User: The target is a RidA family protein with this sequence: MNIQFVPPPEGVKRRQSDLVLTGPLAFASGIIGADMTNDAAPLAESVEAQARQILNNLDRLLSPHNLARGDVVAVHLWLKDFQRFHDRLERVWPEFFPLESLPTRQTVGVLALPRGALISMDFVIARGR

The starting minibinder, 89 residues long, is: SDLAKLLTPEELKKVEIEAQQDAEFIVNDIKEIRDGKVSPEDVAEIIAALIKNFGITEEDVKKMSLEQLRKILRAKLLERLIKKELKKR

Predicted complex (target, then binder):
Amino acid sequence: MNIQFVPPPEGVKRRQSDLVLTGPLAFASGIIGADMTNDAAPLAESVEAQARQILNNLDRLLSPHNLARGDVVAVHLWLKDFQRFHDRLERVWPEFFPLESLPTRQTVGVLALPRGALISMDFVIARGR
Amino acid sequence: SDLAKLLTPEELKKVEIEAQQDAEFIVNDIKEIRDGKVSPEDVAEIIAALIKNFGITEEDVKKMSLEQLRKILRAKLLERLIKKELKKR
């Protein structure tokens, strides 16, 4: 089984793989709502805009490997201030994944996230055929 | 703005919708601040970001009408999104 460890872009000092592809699965974790190709990029201002940026970051990680949001099978959401943001997140969530291939989802509240992020996401992606 | 003329009608409509959505999301943060639903620490962070990114003062957050805030935020967000869209080329 070949395992591919995709590092952060050159010049980014994130000490982790941005994506790991291993057999039928790929993994991305700890993605927050700032452009992940640039260490200096600011977090988006709102929880909804951060969620959108997280998914845009995922699109960029997946496209070189012919993977897309429809291949995501599980999402774990880490939400700062759960009571304040849960309903707001729920209102925008239907925009993020194709209705015919909704991933499993778990959302939990956390005390803090890196860089003061309001939301972070982990993804399990199925590699087809 | 003059930069908007460099986008197709479809691209411009897309960024206009996004700007309006993002402005409303920020207005929701301001509503929550006014309703006392936001911790003092988080209020300070939100206000610092509003000053830095939009020139919106603490007094504006507390007293300006939401309609005026929405208009200001939408205009500034639209300009940012137009520039971002043009950089993709």
């Amino acid at each position: 089984m070949n395992i591919q460890f995709v590092p952060p872009p050159e010049g980014v000092k994130r000490r982790q793989s941005d994506l790991v592809l291993t057999g039928p699965l790929a993994f991305a974790s700890g993605i927050i709502g700032a452009d992940m190709t640039n260490d200096a990029a600011p977090l988006a201002e709102s929880v909804e805009a951060q969620a959108r940026q997280i998914l845009n970051n995922l699109d960029r990680l997946l496209s070189p490997h012919n993977l897309a949001r429809g291949d995501v099978v599980a999402v774990h959401l880490w939400l700062k201030d759960f009571q304040r943001f849960h309903d707001r997140l729920e209102r925008v969530w239907p925009e993020f994944f194709p209705l015919e291939s909704l991933p499993t989802r778990q959302t939990v509240g956390v005390l803090a996230l890196p860089r003061g992020a309001l939301i972070s996401m982990d993804f399990v992606i199925a590699r087809g055929r | 703005s003059d930069l908007a003329k460099l986008l197709t009608p479809e691209e411009l409509k897309k960024v206009e919708i996004e700007a309006q959505q993002d402005a409303e999301f920020i207005v929701n943060d301001i509503k929550e601040i006014r309703d006392g639903k936001v911790s003092p620490e988080d209020v300070a962070e939100i206000i610092a970001a509003l000053i830095k990114n939009f020139g919106i003062t603490e007094e504006d957050v507390k007293k300006m009408s939401l309609e005026q805030l929405r208009k200001i935020l939408r205009a500034k967000l639209l300009e940012r999104l137009i520039k971002k869209e043009l950089k993709k080329r």

Where do they meet?

Model: The structures and outcomes here are all model predictions, untested by experiment. The site is largely helical and highly charged. From the binder's second helix, Glu18 and Asp22 form salt bridges with target Arg52, while Asp29 and Glu32 pair with target Arg84 and Arg88. Between them, binder Phe25 rests against target Glu48 and Val92. Binder Ile26, Asn53, Phe54 and Arg80 gather around Glu45, on a target loop.

User: In the first trial, is the prediction a gain, a loss or no change from binder aspartate 22 to histidine?

Model: A large predicted loss. Asp22 pairs with target Arg52, and with histidine the binder has no reliable placement. Histidine is bulkier and mostly neutral, so it probably cannot replace that attraction. Aspartate stays.

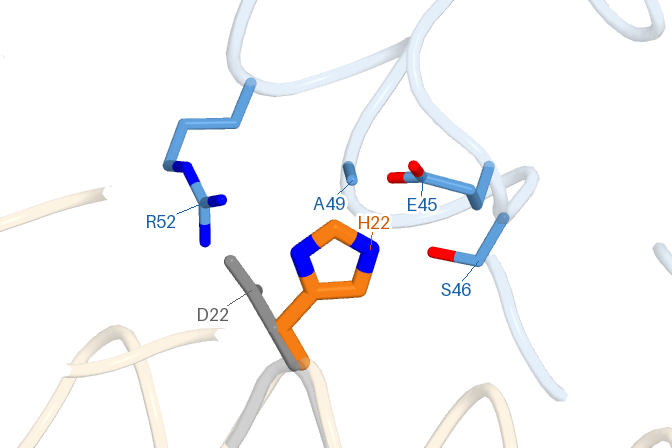
Aspartate 22 to histidine, overlaid on the earlier pose, with the old side chain gray, the new one orange, and target Glu45, Ser46, Ala49 and Arg52 blue. The close-ups each come from a single predicted structure, whose polar contacts are dashed; a bond that most other predictions lack is treated as absent in the text.

User: Is the isoleucine 46 to aspartate variant predicted to bind less well than the best design so far?

Model: Yes, far less well. Binder Ile46, in the third helix, only grazes target Arg84, yet the variant's position becomes uncertain. A charge in place of a hydrophobic side chain may disturb the binder's own packing.

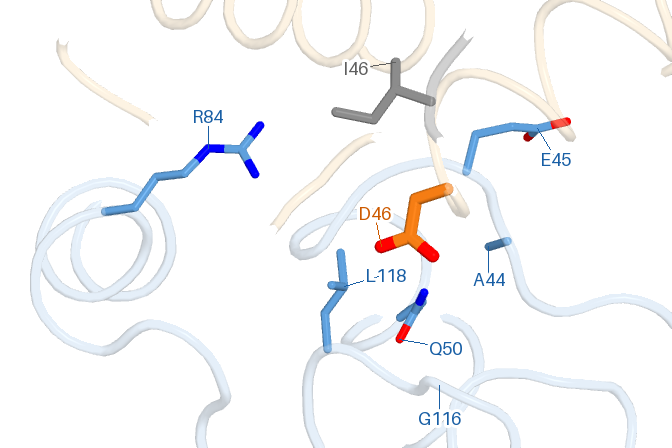
Isoleucine 46 to aspartate, overlaid on the earlier pose, with target residues including Glu45, Gln50 and Arg84.

User: Would you expect alanine 75 to proline to loosen the binder's hold?

Model: Yes, the predicted hold loosens sharply. Ala75, in the binder's fifth helix, has no steady target contact, and the variant yields no convincing complex. Proline lacks the backbone hydrogen that helices use for bonding, so the damage is plausibly to the fold.

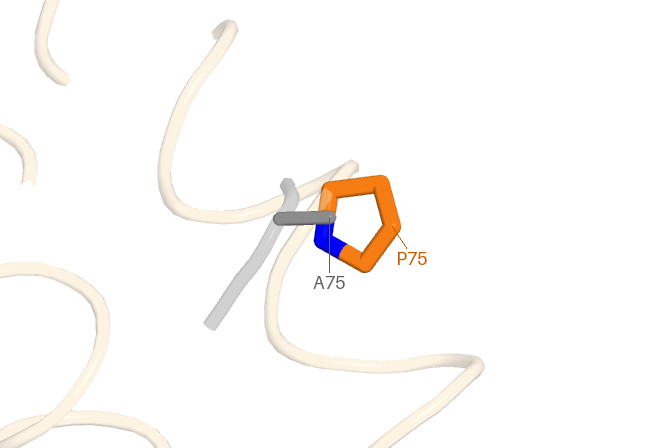
Alanine 75 to proline, with no target residue near enough to draw.

User: Should I expect isoleucine 26 to leucine to leave binding intact, or change it?

Model: Expect a change, much for the worse. Binder Ile26 lies against target Glu45, while the leucine variant cannot be placed with confidence. These side chains differ only in branching, so shape may matter, though the contacts do not explain so large an effect.

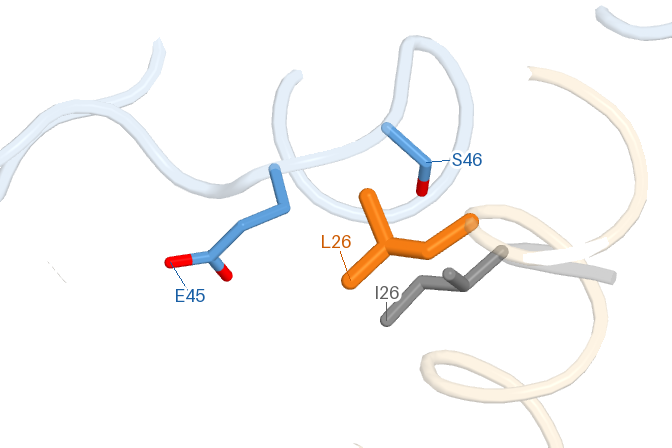
Isoleucine 26 to leucine, beside target Glu45 and Ser46.

User: Gain, loss or no change from glutamate 18 to leucine?

Model: A large computed loss. Binder Glu18 both leans on target Arg52 and forms a salt bridge with it; with leucine, no dependable arrangement emerges. Leucine could offer surface contact but no charge, which suggests the charge matters.

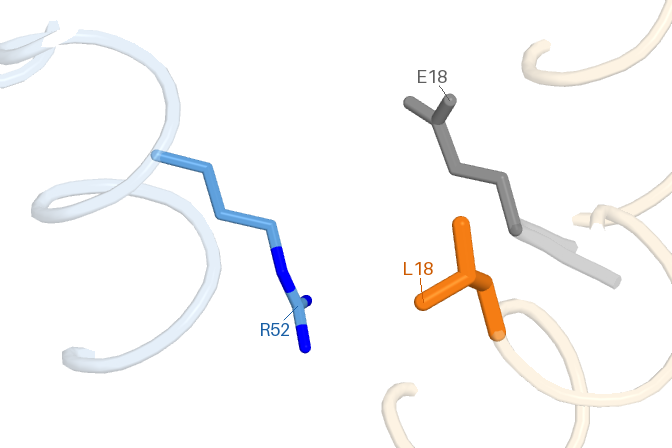
Glutamate 18 to leucine, with target Arg52.

User: Does the lysine 37 to arginine variant bind less well in the predictions?

Model: Yes, predicted binding is far weaker, so the starting design remains the best so far. Lys37, in a binder loop, just brushes target Arg84, and arginine leaves the binding geometry unresolved. The charge is unchanged, and the contacts offer no clear explanation.

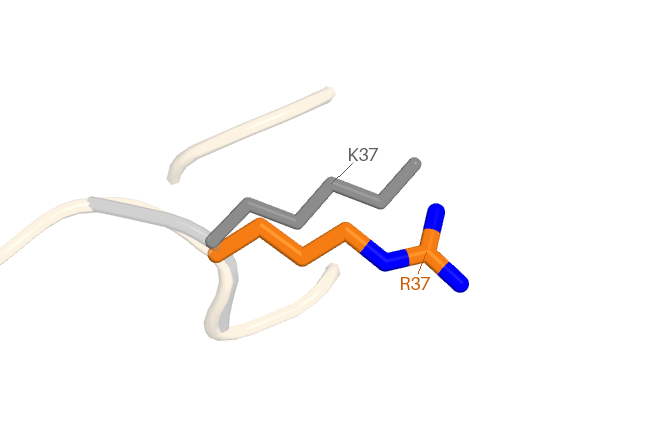
Lysine 37 to arginine, overlaid on the earlier pose, with no target residue close enough to show.

User: Would you expect alanine 49 to methionine to loosen the hold?

Model: No, it tightens the predicted hold. Ala49, in the binder's third helix, makes no lasting target contact, whereas methionine reaches target Glu45. Its long, flexible side chain probably adds packing against the nonpolar stem of that glutamate. Met49 is carried forward in the new best design so far.

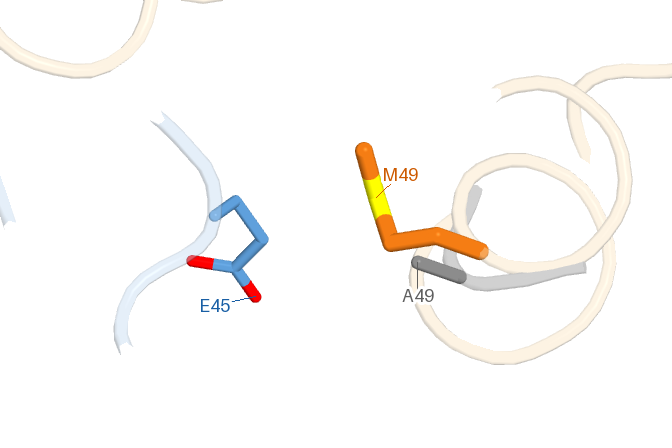
Alanine 49 to methionine, with target Glu45.

User: Should I expect phenylalanine 25 to aspartate to leave that design's binding intact, or change it?

Model: Expect it to become far worse. Binder Phe25 sits against target Glu48 and Val92, with a backbone hydrogen bond to target Arg88. The variant has no trustworthy placement, likely because aspartate removes the broad ring and brings negative charge near Glu48. Phenylalanine stays.

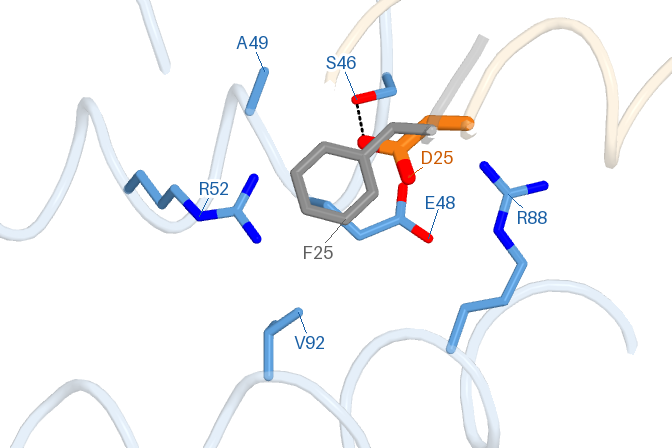
Phenylalanine 25 to aspartate, with target residues including Glu48, Arg52, Arg88 and Val92.

User: Gain, loss or no change from glutamine 21 to tyrosine?

Model: A heavy predicted loss. Gln21, in the binder's second helix, makes only glancing contact with target Arg52, and tyrosine leaves the complex uncertain. The ring might crowd the nearby salt bridges, but the contacts do not establish that.

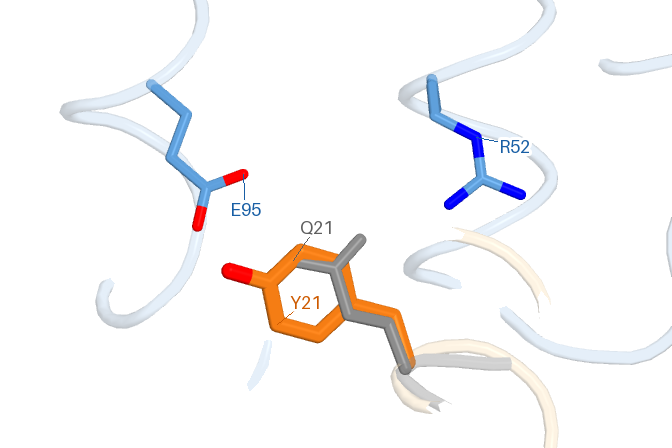
Glutamine 21 to tyrosine, overlaid on the earlier pose, with target Arg52 and Glu95.

User: Is the glutamate 18 to glutamine variant predicted to bind less well than the best design so far?

Model: Yes, far less well. Binder Glu18 pairs with target Arg52, but with glutamine the model cannot settle on a complex. Glutamine keeps nearly the same shape without the charge, strengthening the inference that this position needs an acid.

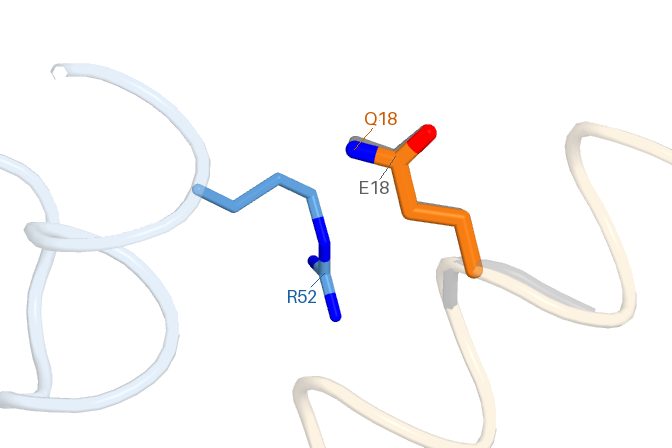
Glutamate 18 to glutamine, with target Arg52.

User: Would you expect aspartate 42 to glutamine to loosen the hold?

Model: No, the modelled hold tightens. Asp42, in the binder's third helix, pairs with target Lys80 in the starting design, but in the best design so far its notable feature is closeness to the like-charged target Asp81. Neutral glutamine only skims target Lys80 and Arg84, so the benefit probably comes from relieving repulsion. Gln42 is carried forward alongside Met49.

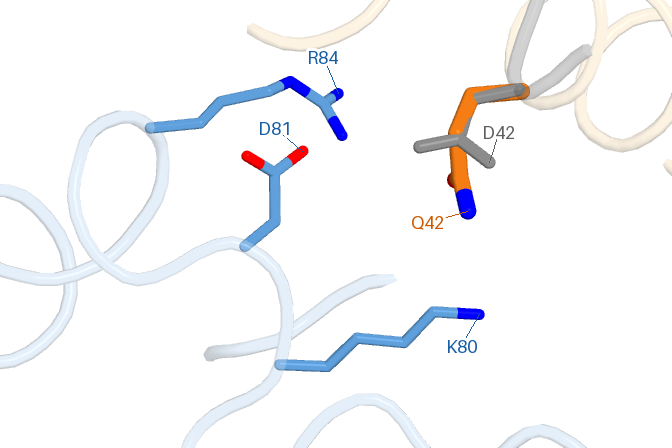
Aspartate 42 to glutamine, with target Lys80, Asp81 and Arg84.

User: Should I expect glutamate 18 to lysine to leave binding intact, or change it?

Model: Expect a large change for the worse. Lysine puts a positive charge where binder Glu18 meets the positive target Arg52, and no credible complex results. Together with leucine and glutamine, this points to the lost negative charge as the shared problem.

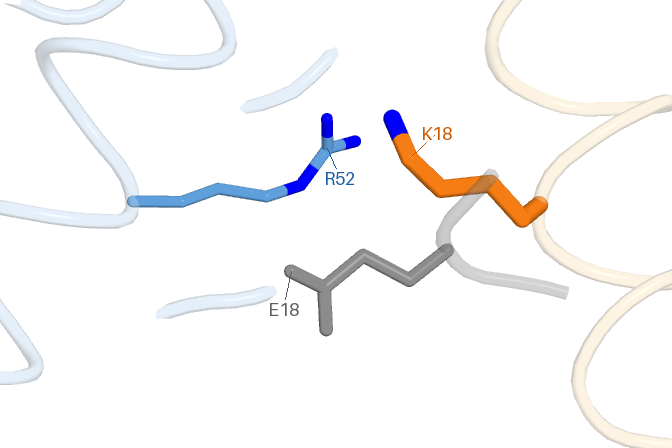
Glutamate 18 to lysine, with target Arg52.

User: Gain, loss or no change from arginine 80 to histidine?

Model: A large loss in predicted binding. Arg80, in the binder's fifth helix, forms a salt bridge with target Glu45, and histidine leaves the binder's placement in doubt. It probably lacks both the reach and the steady positive charge for that pairing.

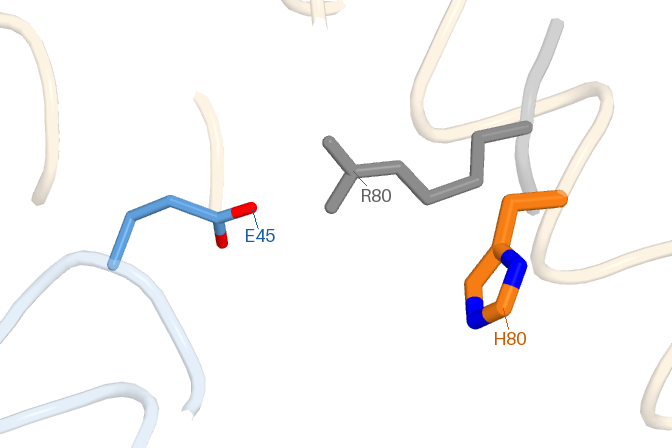
Arginine 80 to histidine, with target Glu45.

User: Is the arginine 80 to serine variant computed to bind less well than the best design so far?

Model: Yes, far less well. The bridge to target Glu45 disappears, and the small serine makes no consistent target contact. Binder Lys84 gains a hydrogen bond to target Gln53, apparently too little to compensate. Both replacements suggest a need for a long, positive side chain, and Arg80 stays.

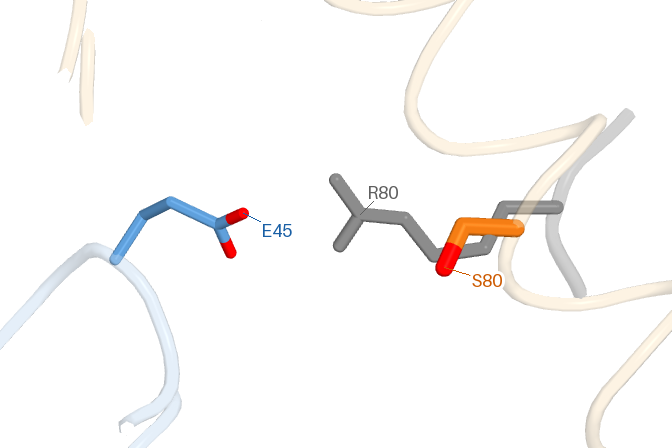
Arginine 80 to serine, with target Glu45.

User: With Gln42 now present, would you expect phenylalanine 25 to aspartate to loosen the hold?

Model: Yes, the predicted hold loosens greatly. Binder Asp25 keeps the backbone hydrogen bond to target Arg88 and still touches target Glu48, but now sets like charges together and loses the contact with target Val92. It also forms a salt bridge with target Arg52, while binder Glu18 loses its bridge and packing there. A new salt bridge may thus merely displace an existing one, without making up for the missing ring.

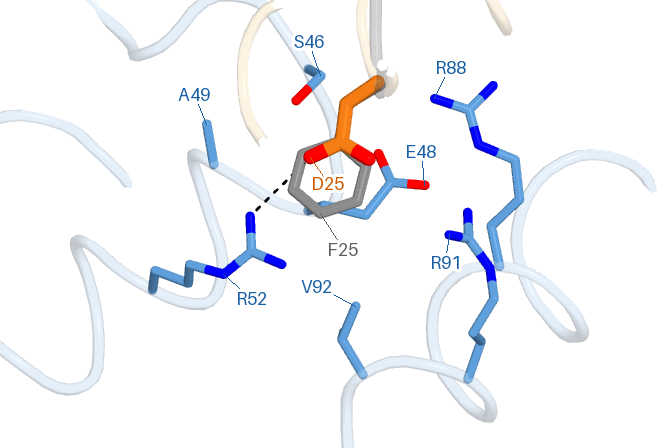
Phenylalanine 25 to aspartate, with target residues including Glu48, Arg52, Arg88, Arg91 and Val92.

User: Should I expect glutamate 32 to isoleucine to leave binding intact, or change it?

Model: Expect much worse binding. Binder Glu32 pairs with target Arg84 and Arg88, and the variant has no well-defined position on the target. A hydrophobic side chain cannot balance those arginines, which likely explains the loss. Glutamate stays.

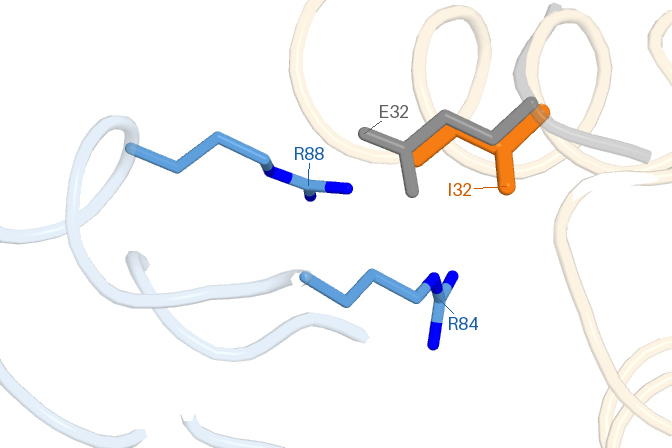
Glutamate 32 to isoleucine, overlaid on the earlier pose, with target Arg84 and Arg88.

User: Which design is best overall?

Model: The one combining two mutations, alanine 49 to methionine and aspartate 42 to glutamine. It is predicted to bind far better than the start, with a confidently modelled interface. Its sequence is: SDLAKLLTPEELKKVEIEAQQDAEFIVNDIKEIRDGKVSPEQVAEIIAMLIKNFGITEEDVKKMSLEQLRKILRAKLLERLIKKELKKR

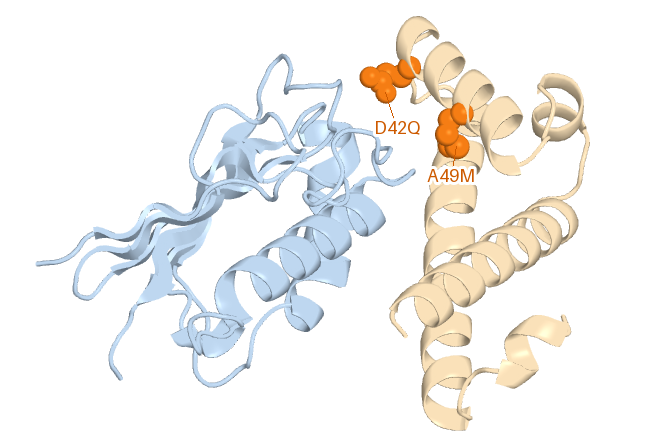
The whole final complex, with the target pale blue, the binder pale orange, and the changed side chains, Met49 and Gln42, as orange spheres.

User: What does this target want from a binder?

Model: The predictions favor a helix that presents acids to the target's arginines: binder Glu18 and Asp22 for Arg52, and binder Asp29 and Glu32 for Arg84 and Arg88. Between them, they favor the aromatic ring of Phe25 against target Glu48 and Val92. Around target Glu45, they favor hydrophobic packing from binder Ile26 and Met49, plus the long, positive Arg80. Binder Asn53 and Phe54 also meet Glu45, and binder Val38 touches target Arg84, though these, like Asp29, are supported by contacts alone. Near target Asp81, neutral glutamine is preferred to aspartate at binder position 42.

The predictions argue against removing the charges that face those arginines or Glu45, putting aspartate at binder positions 25 or 46, adding a bulky ring at 21, or placing proline within a helix. Even conservative swaps deserve caution, since the predictions favor keeping isoleucine at 26 and lysine at 37.